# Designing a nanobody against a Bacteroidota ferritin/DPS domain protein

The target is a ferritin/DPS domain-containing protein from Bacteroidota. The site addressed by this nanobody spans helices and a loop, where acidic side chains lie among hydrophobic ones.

Target sequence: MKNVKSNEAVADLNAKEREIEQLQVLLANYQLYYQNLRNFHWNVGGSNFFQLHDKFEELYNDASDKVDEIAERILTLDGHPLGNFSDYVAISSIQEANSNCSGTEMVNQVIQSHNILIEKVKEVIVEANENGDEGTLDILPAYVSYFEKLNWMFKAYLR

Starting nanobody: QVQLVESGGGMVQPGGSLRLSCAASGFLFILYDMSWVRRAPGKGPEWVSTINMNGSSTSYADSVKGRFTISRDNAKNTLYLQMNSLKPEDTALYYCARAYLYRYIPGFTHWGQGTQVTVSS

Predicted structure:
């Protein structure tokens, strides 16, 4: 049945749709980041094995928590979070990693992934600001500072 | 900007077949349930069929059940309607329609321009 809504209500729903779309894009990228970190955790070798093995695990545990947080935010905004790996792969800018590489190359890929995640978080922040969505704005800016700090640390590691 | 462009309509004799297409752009097609809606001359819109975002669930109006098949190709951002055993009462302007992204909000956000299907002997 077709529903008639006011111009303000329709505009509000369209703006919220853009935010939910961007949250889904963020979710998909986070899922690829999460699995890539697990892949690196399992497959890293070499002289820095113990540091990298432990650090990649620390990061994927954080990513697991944030995947859930993003999905539940989508639900809170009355969206339906994507649940299929095939959908995540289709949407994500972060690609499945090849772990047949050095720990140094794994770190470079993690830095790249953090830059992509910062970009996607900022895209959600833009839409959340347009919608006055202070709940999302209370959550997501902390992700940016977290990744920025991690990238400084990883770049120090690569020196 | 959301765009939905229908094609594949035409004139056909009763018992014939047509395949409608809807090319989608300007949004992440795979996130949305999609529908076909038709408008016969002098009548209001009539829902025809809906397919969910991954194609695992389809539904049809009783008047077309068993004759029409909705499908989608998410890699090509395209929605389809295969119409078989067409009847004169299927004559209508057929619209591709996009659902809301929200779980609990019924209705459609955007419609295409429509493609005319005419079934006559």
């Amino acid at each position: 049945m077709k529903n008639v809504k006011s111009n303000e209500a329709v505009a509000d729903l369209n703006a919220k749709e853009r935010e939910i779309e961007q949250l889904q894009v963020l979710l998909a990228n986070y899922q690829l980041y999460y699995q890539n970190l697990r892949n690196f955790h399992w497959n890293v070798g070499g002289s820095n094995f113990f540091q990298l093995h432990d650090k990649f695990e620390e990061l994927y545990n954080d990513a697991s928590d944030k995947v859930d947080e993003i999905a539940e935010r989508i639900l809170t905004l009355d969206g339906h979070p994507l649940g299929n790996f095939s959908d995540y792969v289709a949407i994500s800018s972060i690609q499945e990693a090849n772990s047949n590489c050095s720990g140094t190359e794994m770190v470079n890929q993690v830095i790249q992934s953090h830059n992509i995640l910062i970009e996607k978080v900022k895209e959600v922040i833009v839409e959340a600001n347009e919608n006055g969505d202070e709940g999302t704005l209370d959550i997501l800016p902390a992700y940016v500072s977290y990744f920025e700090k991690l990238n400084w640390m990883f770049k120090a590691y690569l020196r | 900007q959301v765009q939905l462009v229908e094609s594949g309509g035409g004139m056909v004799q009763p018992g014939g077949s047509l395949r409608l297409s809807c090319a989608a752009s300007g949004f992440l097609f795979i996130l949305y349930d999609m529908s076909w809606v038709r408008r016969a001359p002098g009548k209001g819109p009539e829902w025809v069929s809906t397919i969910n975002m991954n194609g695992s669930s389809t539904s049809y109006a009783d008047s077309v059940k068993g004759r029409f098949t909705i499908s989608r190709d998410n890699a090509k951002n395209t929605l389809y309607l295969q119409m078989n055993s067409l009847k004169p009462e299927d004559t209508a302007l057929y619209y591709c329609a996009r659902a809301y992204l929200y779980r609990y909000i019924p209705g459609f956000t955007h419609w295409g321009q429509g493609t005319q299907v005419t079934v006559s002997s």

All structures and binding outcomes here are computed predictions, with nothing measured in an assay. Numbering is sequential along each chain and follows no antibody scheme. Each edit is made to the current lead, the best nanobody so far, and carries forward only where stated.

## L to N at position 28

What does L to N at position 28, in the binding loop CDR1, do?

The design is predicted to bind more weakly. Leucine only grazes target E21 and V25, and asparagine cannot be placed reliably, so the contacts leave the loss unexplained.

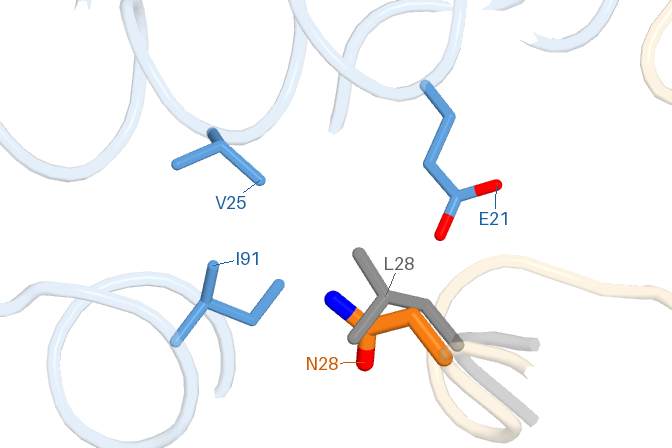
L to N at position 28, with the old side chain in gray, the new in orange, and target E21, V25 and I91 in blue. These views use one predicted model apiece and draw its polar contacts as dashes; only those that persist from model to model count as bonds in the text.

## Y to N at position 32

How does Y to N at position 32, also in CDR1, fare?

The modelled interface deteriorates. Tyrosine hydrogen-bonds to target E21, while the placement of asparagine is uncertain. The shorter side chain may be unable to reach that carboxylate.

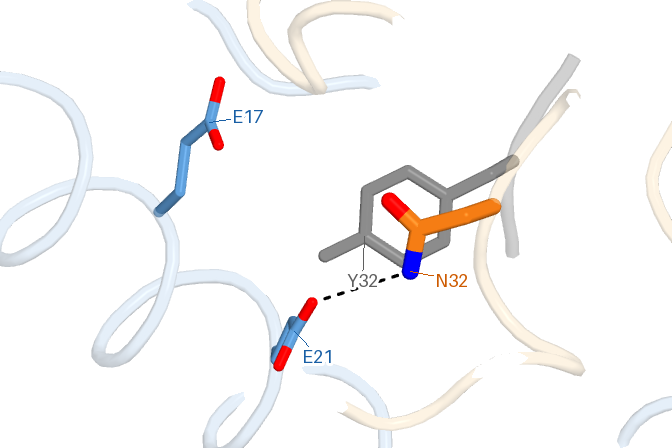
Y to N at position 32, with target E17 and E21.

## Y to L at position 100

What follows from Y to L at position 100, in CDR3?

Predicted binding is about the same. Tyrosine rests against target L13, whereas leucine just brushes target E17, suggesting that the ring brings little net benefit.

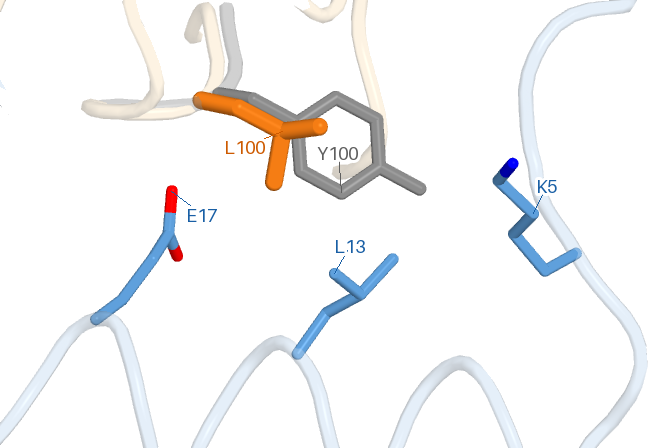
Y to L at position 100, with target K5, L13 and E17.

## L to K at position 28

How does CDR1 respond to L to K at position 28?

This is a poorer predicted binder. Leucine's light contact with target E21 and V25 gives way to a lysine with no dependable placement. A nearby acid does not guarantee a salt bridge.

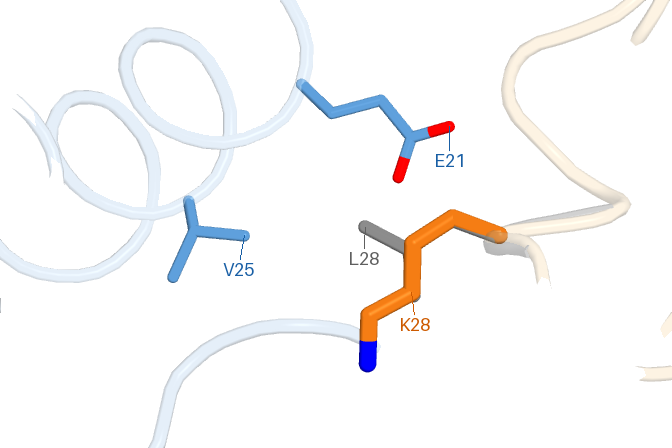
L to K at position 28, laid onto the earlier design's pose, with target E21 and V25.

## Y to L at position 102

What happens with Y to L at position 102, in CDR3?

The design is predicted to bind more tightly and becomes the current lead. Tyrosine hydrogen-bonds to the backbone of target L13 and E17, touching both along with K16, I20 and D78. Leucine keeps the contacts with K16, E17 and I20 and makes a backbone hydrogen bond to E17.

Elsewhere, binder L31 gains contact with target I91, while binder R98 loses its salt bridge to target E17. Leucine may fit this helix face more easily than the larger ring.

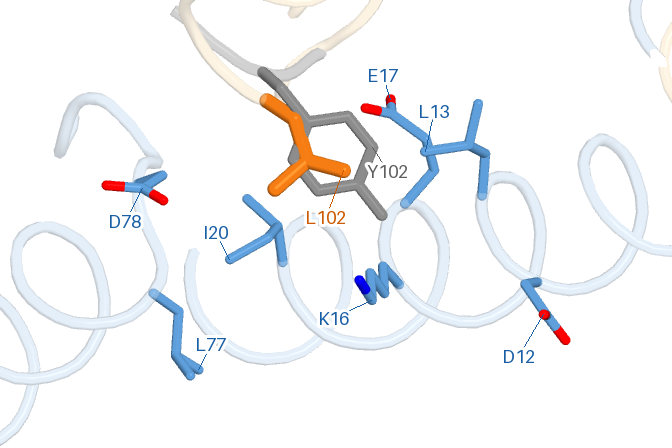
Y to L at position 102, with target L13, K16, E17, I20 and D78.

## Y to S at position 100

Where does Y to S at position 100 leave the design?

The modelled interface improves greatly, and the edit carries forward. Tyrosine now lies against target L13 and E17, whereas serine hydrogen-bonds to E17. Binder R98 regains its salt bridge to that glutamate, and binder L28 settles against target E21. Binder L102 reaches target L13 but loses its backbone bond to E17. The small hydroxyl side chain probably satisfies the acid while leaving its neighbours room.

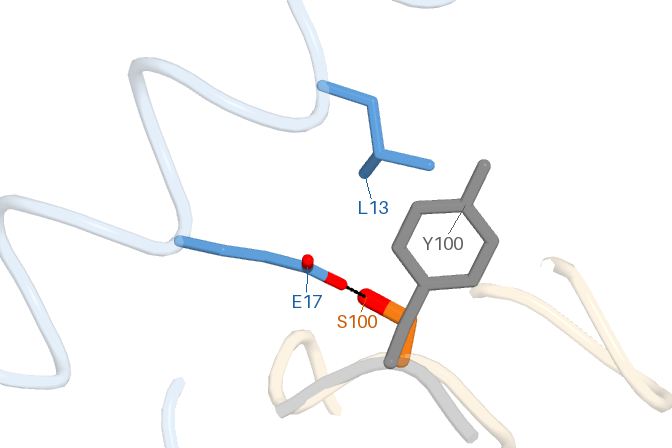
Y to S at position 100, with target L13 and E17.

## Y to W at position 32

What comes of Y to W at position 32?

The design is inferior by the score. Both rings touch and hydrogen-bond to target E21, and tryptophan also meets target E17. These contacts do not explain the decline.

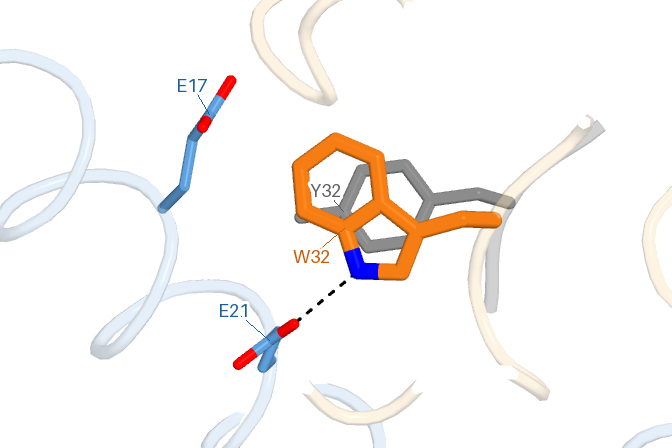
Y to W at position 32, with target E17 and E21.

## L to T at position 28

How does L to T at position 28 compare with the current lead?

It gives a poorer predicted binder. Threonine keeps leucine's contact with target E21 and adds backbone and side-chain hydrogen bonds to it, but binder N54 loses its hydrogen bond to target D87. The local gains may be offset elsewhere.

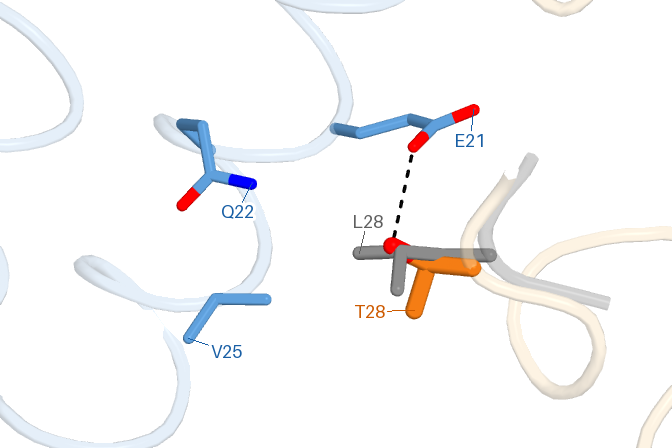
L to T at position 28, with target E21, Q22 and V25.

## S to R at position 100

What is the effect of S to R at position 100?

The design is predicted to bind far more weakly. Serine's hydrogen bond to target E17 disappears, and arginine only skims L13 and E17. Binder L102 trades target L13 and I20 for E17, and binder L31 loses target Q24, although binder I105 picks up target L13. Despite its complementary charge, arginine seems to disturb the surrounding packing.

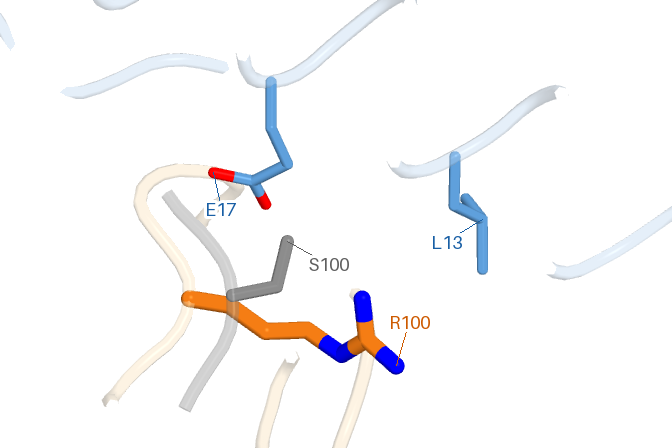
S to R at position 100, with target L13 and E17.

## Y to S at position 104

How does Y to S at position 104, in CDR3, turn out?

This better predicted binder becomes the current lead. Tyrosine simply leans on D78 in the target's loop, while serine forms both backbone and side-chain hydrogen bonds to it. A hydroxyl close to the backbone appears well placed for this carboxylate.

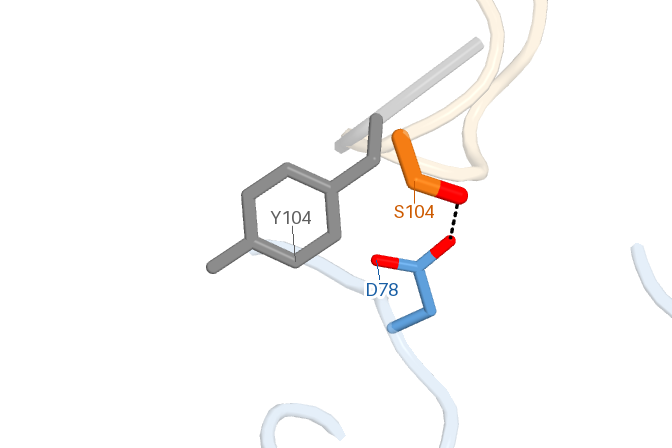
Y to S at position 104, with target D78.

## T to V at position 109

What does T to V at position 109, later in CDR3, bring?

The modelled interface deteriorates. Valine replaces threonine's hydroxyl with a methyl group, yet both residues sit against target L13, so the contacts offer no clear cause.

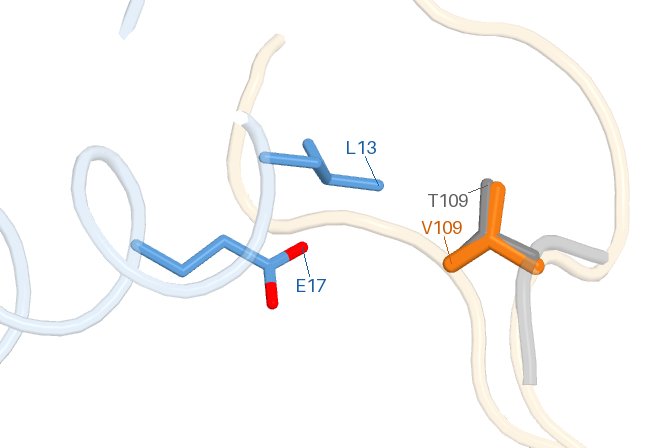
T to V at position 109, with target L13 and E17.

## L to D at position 31

What happens after L to D at position 31, in CDR1?

The result is a far poorer predicted binder. Leucine nestles against target E21, Q24 and I91, whereas aspartate's position is unresolved. Lost hydrophobic packing and repulsion from E21 are plausible causes.

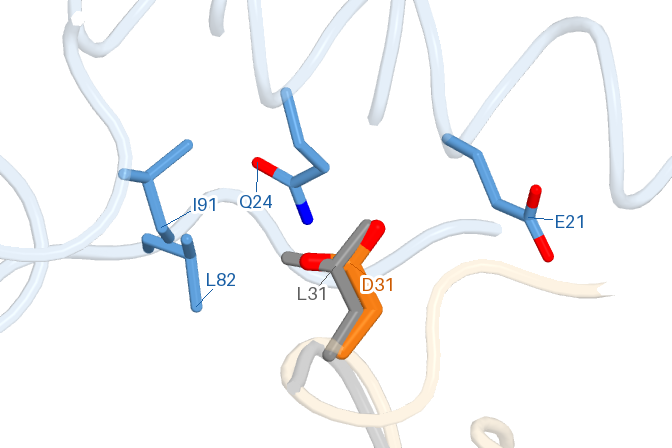
L to D at position 31, laid onto the earlier design's pose, with target E21, Q24, L82 and I91.

## L to H at position 28

How does the design fare with L to H at position 28?

It is predicted to bind more weakly. Histidine touches target E21 as leucine does and adds a backbone hydrogen bond, so the contacts give no obvious reason. Together with asparagine, lysine and threonine, it suggests a preference for a nonpolar side chain here.

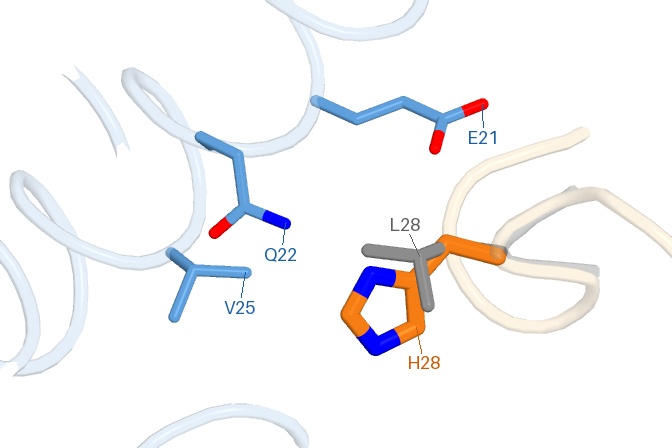
L to H at position 28, with target E21, Q22 and V25.

## Y to R at position 32

What results from Y to R at position 32?

By the score, the design is inferior. Arginine replaces tyrosine's hydrogen bond and packing at target E21 with salt bridges to E17 and E21. Binder L101 gains contact with E17, and binder R103 hydrogen-bonds to the backbone of target G79, but binder L102 loses target I20. The charge pairs may not repay the lost packing and the cost of shedding water.

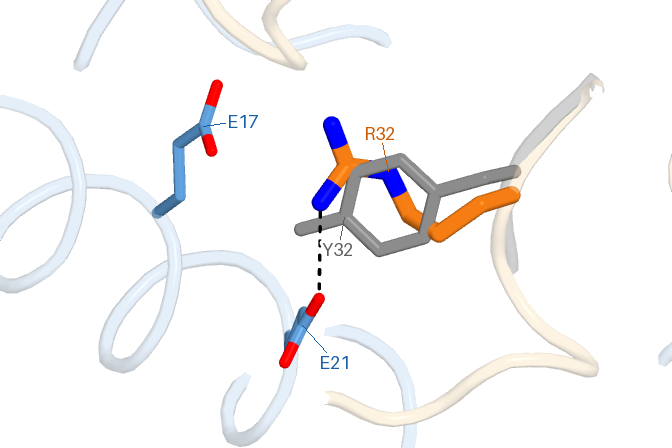
Y to R at position 32, with target E17 and E21.

## M to E at position 53

How does CDR2 take M to E at position 53?

The modelled interface deteriorates sharply. Methionine lies against target L82 and D87. Glutamate loses the hydrophobic contact with L82 and brings its negative charge close to D87, which probably repels it.

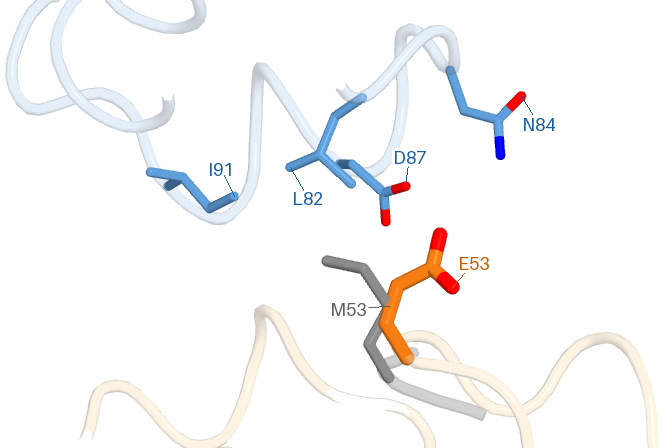
M to E at position 53, with target L82, N84, D87 and I91.

## S to D at position 104

What follows from S to D at position 104?

The design is a poorer predicted binder. Serine's hydrogen bonds to target D78 vanish, and aspartate sets one carboxylate beside another, likely turning attraction into repulsion.

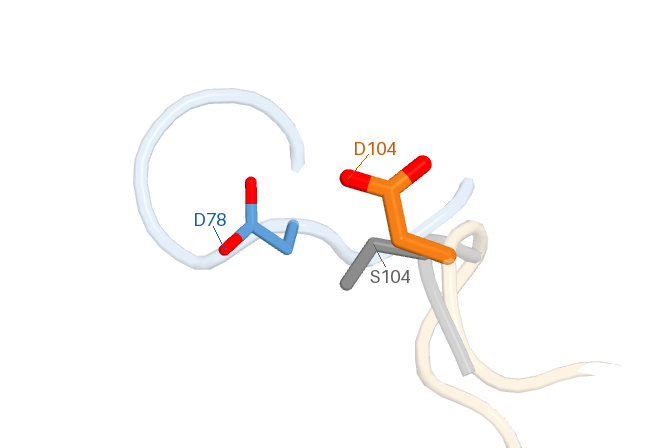
S to D at position 104, with target D78.

## F to I at position 27

What does F to I at position 27, in CDR1, do?

The modelled interface is essentially unchanged, and the current lead stays. Either side chain makes only glancing contact with target E21, consistent with a peripheral role.

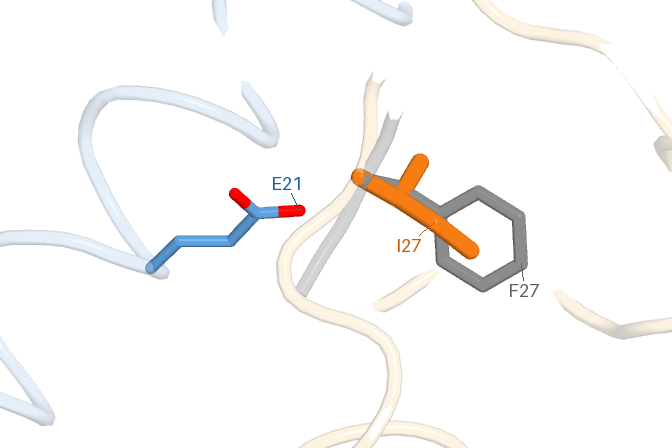
F to I at position 27, with target E21.

## L to H at position 101

How does L to H at position 101, in CDR3, compare?

The design is predicted to bind more weakly. Histidine retains leucine's backbone hydrogen bond to target E17 and its contact with I20, adding packing against E17 and a hydrogen bond to Q24. However, binder I30 loses target A90 and binder L102 loses target I20. Those hydrophobic contacts may be worth more than the additions.

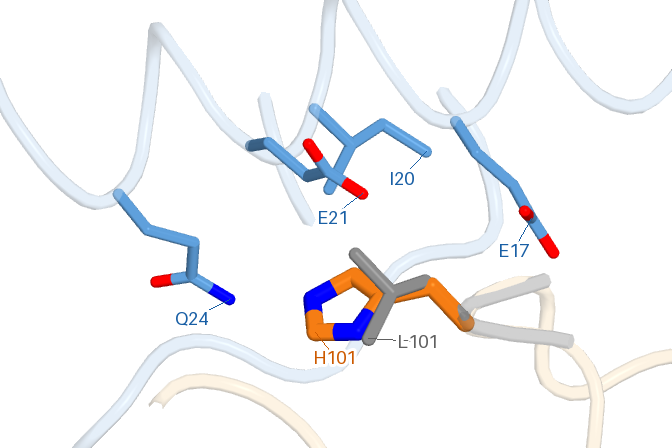
L to H at position 101, with target E17, I20, E21 and Q24.

## The overall best design

The best design combines Y to S at position 100, Y to L at position 102 and Y to S at position 104. It is predicted to bind far more tightly than the start, with a confidently modelled interface.

Final nanobody: QVQLVESGGGMVQPGGSLRLSCAASGFLFILYDMSWVRRAPGKGPEWVSTINMNGSSTSYADSVKGRFTISRDNAKNTLYLQMNSLKPEDTALYYCARASLLRSIPGFTHWGQGTQVTVSS

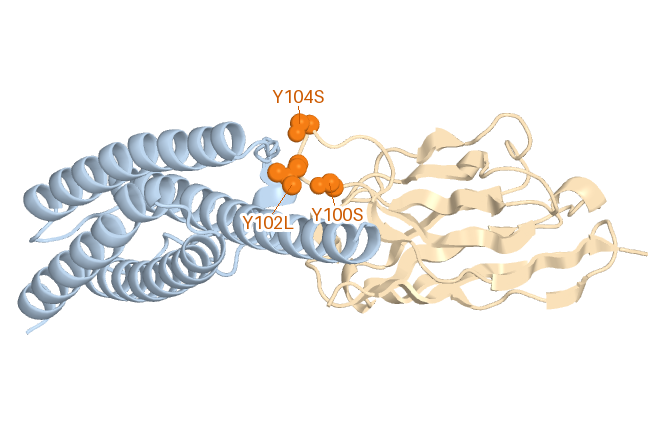
The whole final complex, with the target in pale blue, the binder in pale orange and the side chains that differ from the start as orange spheres.

## What does this target want from a binder?

In CDR3, the predictions favor small hydrogen-bonding side chains facing the target's acids: serine at 100 for E17 and serine at 104 for D78. Leucines at 101 and 102 cover target I20, and threonine is preferred to valine at 109. Binder R98 forms a salt bridge with target E17, binder R103 holds the target loop from D78 to H80, and binder H110 meets target L13 and N14, though no edit tests these three.

In CDR1 and CDR2, the predictions favor leucines at 28 and 31 and tyrosine at 32 around target E21, with methionine at 53 against target L82 and D87.

They disfavor acidic side chains at binder positions 31, 53 and 104, bulky ones at 100, and polar replacements at 28 and 101. Extra hydrogen bonds or salt bridges are no assurance of tighter predicted binding, especially when hydrophobic packing is lost elsewhere.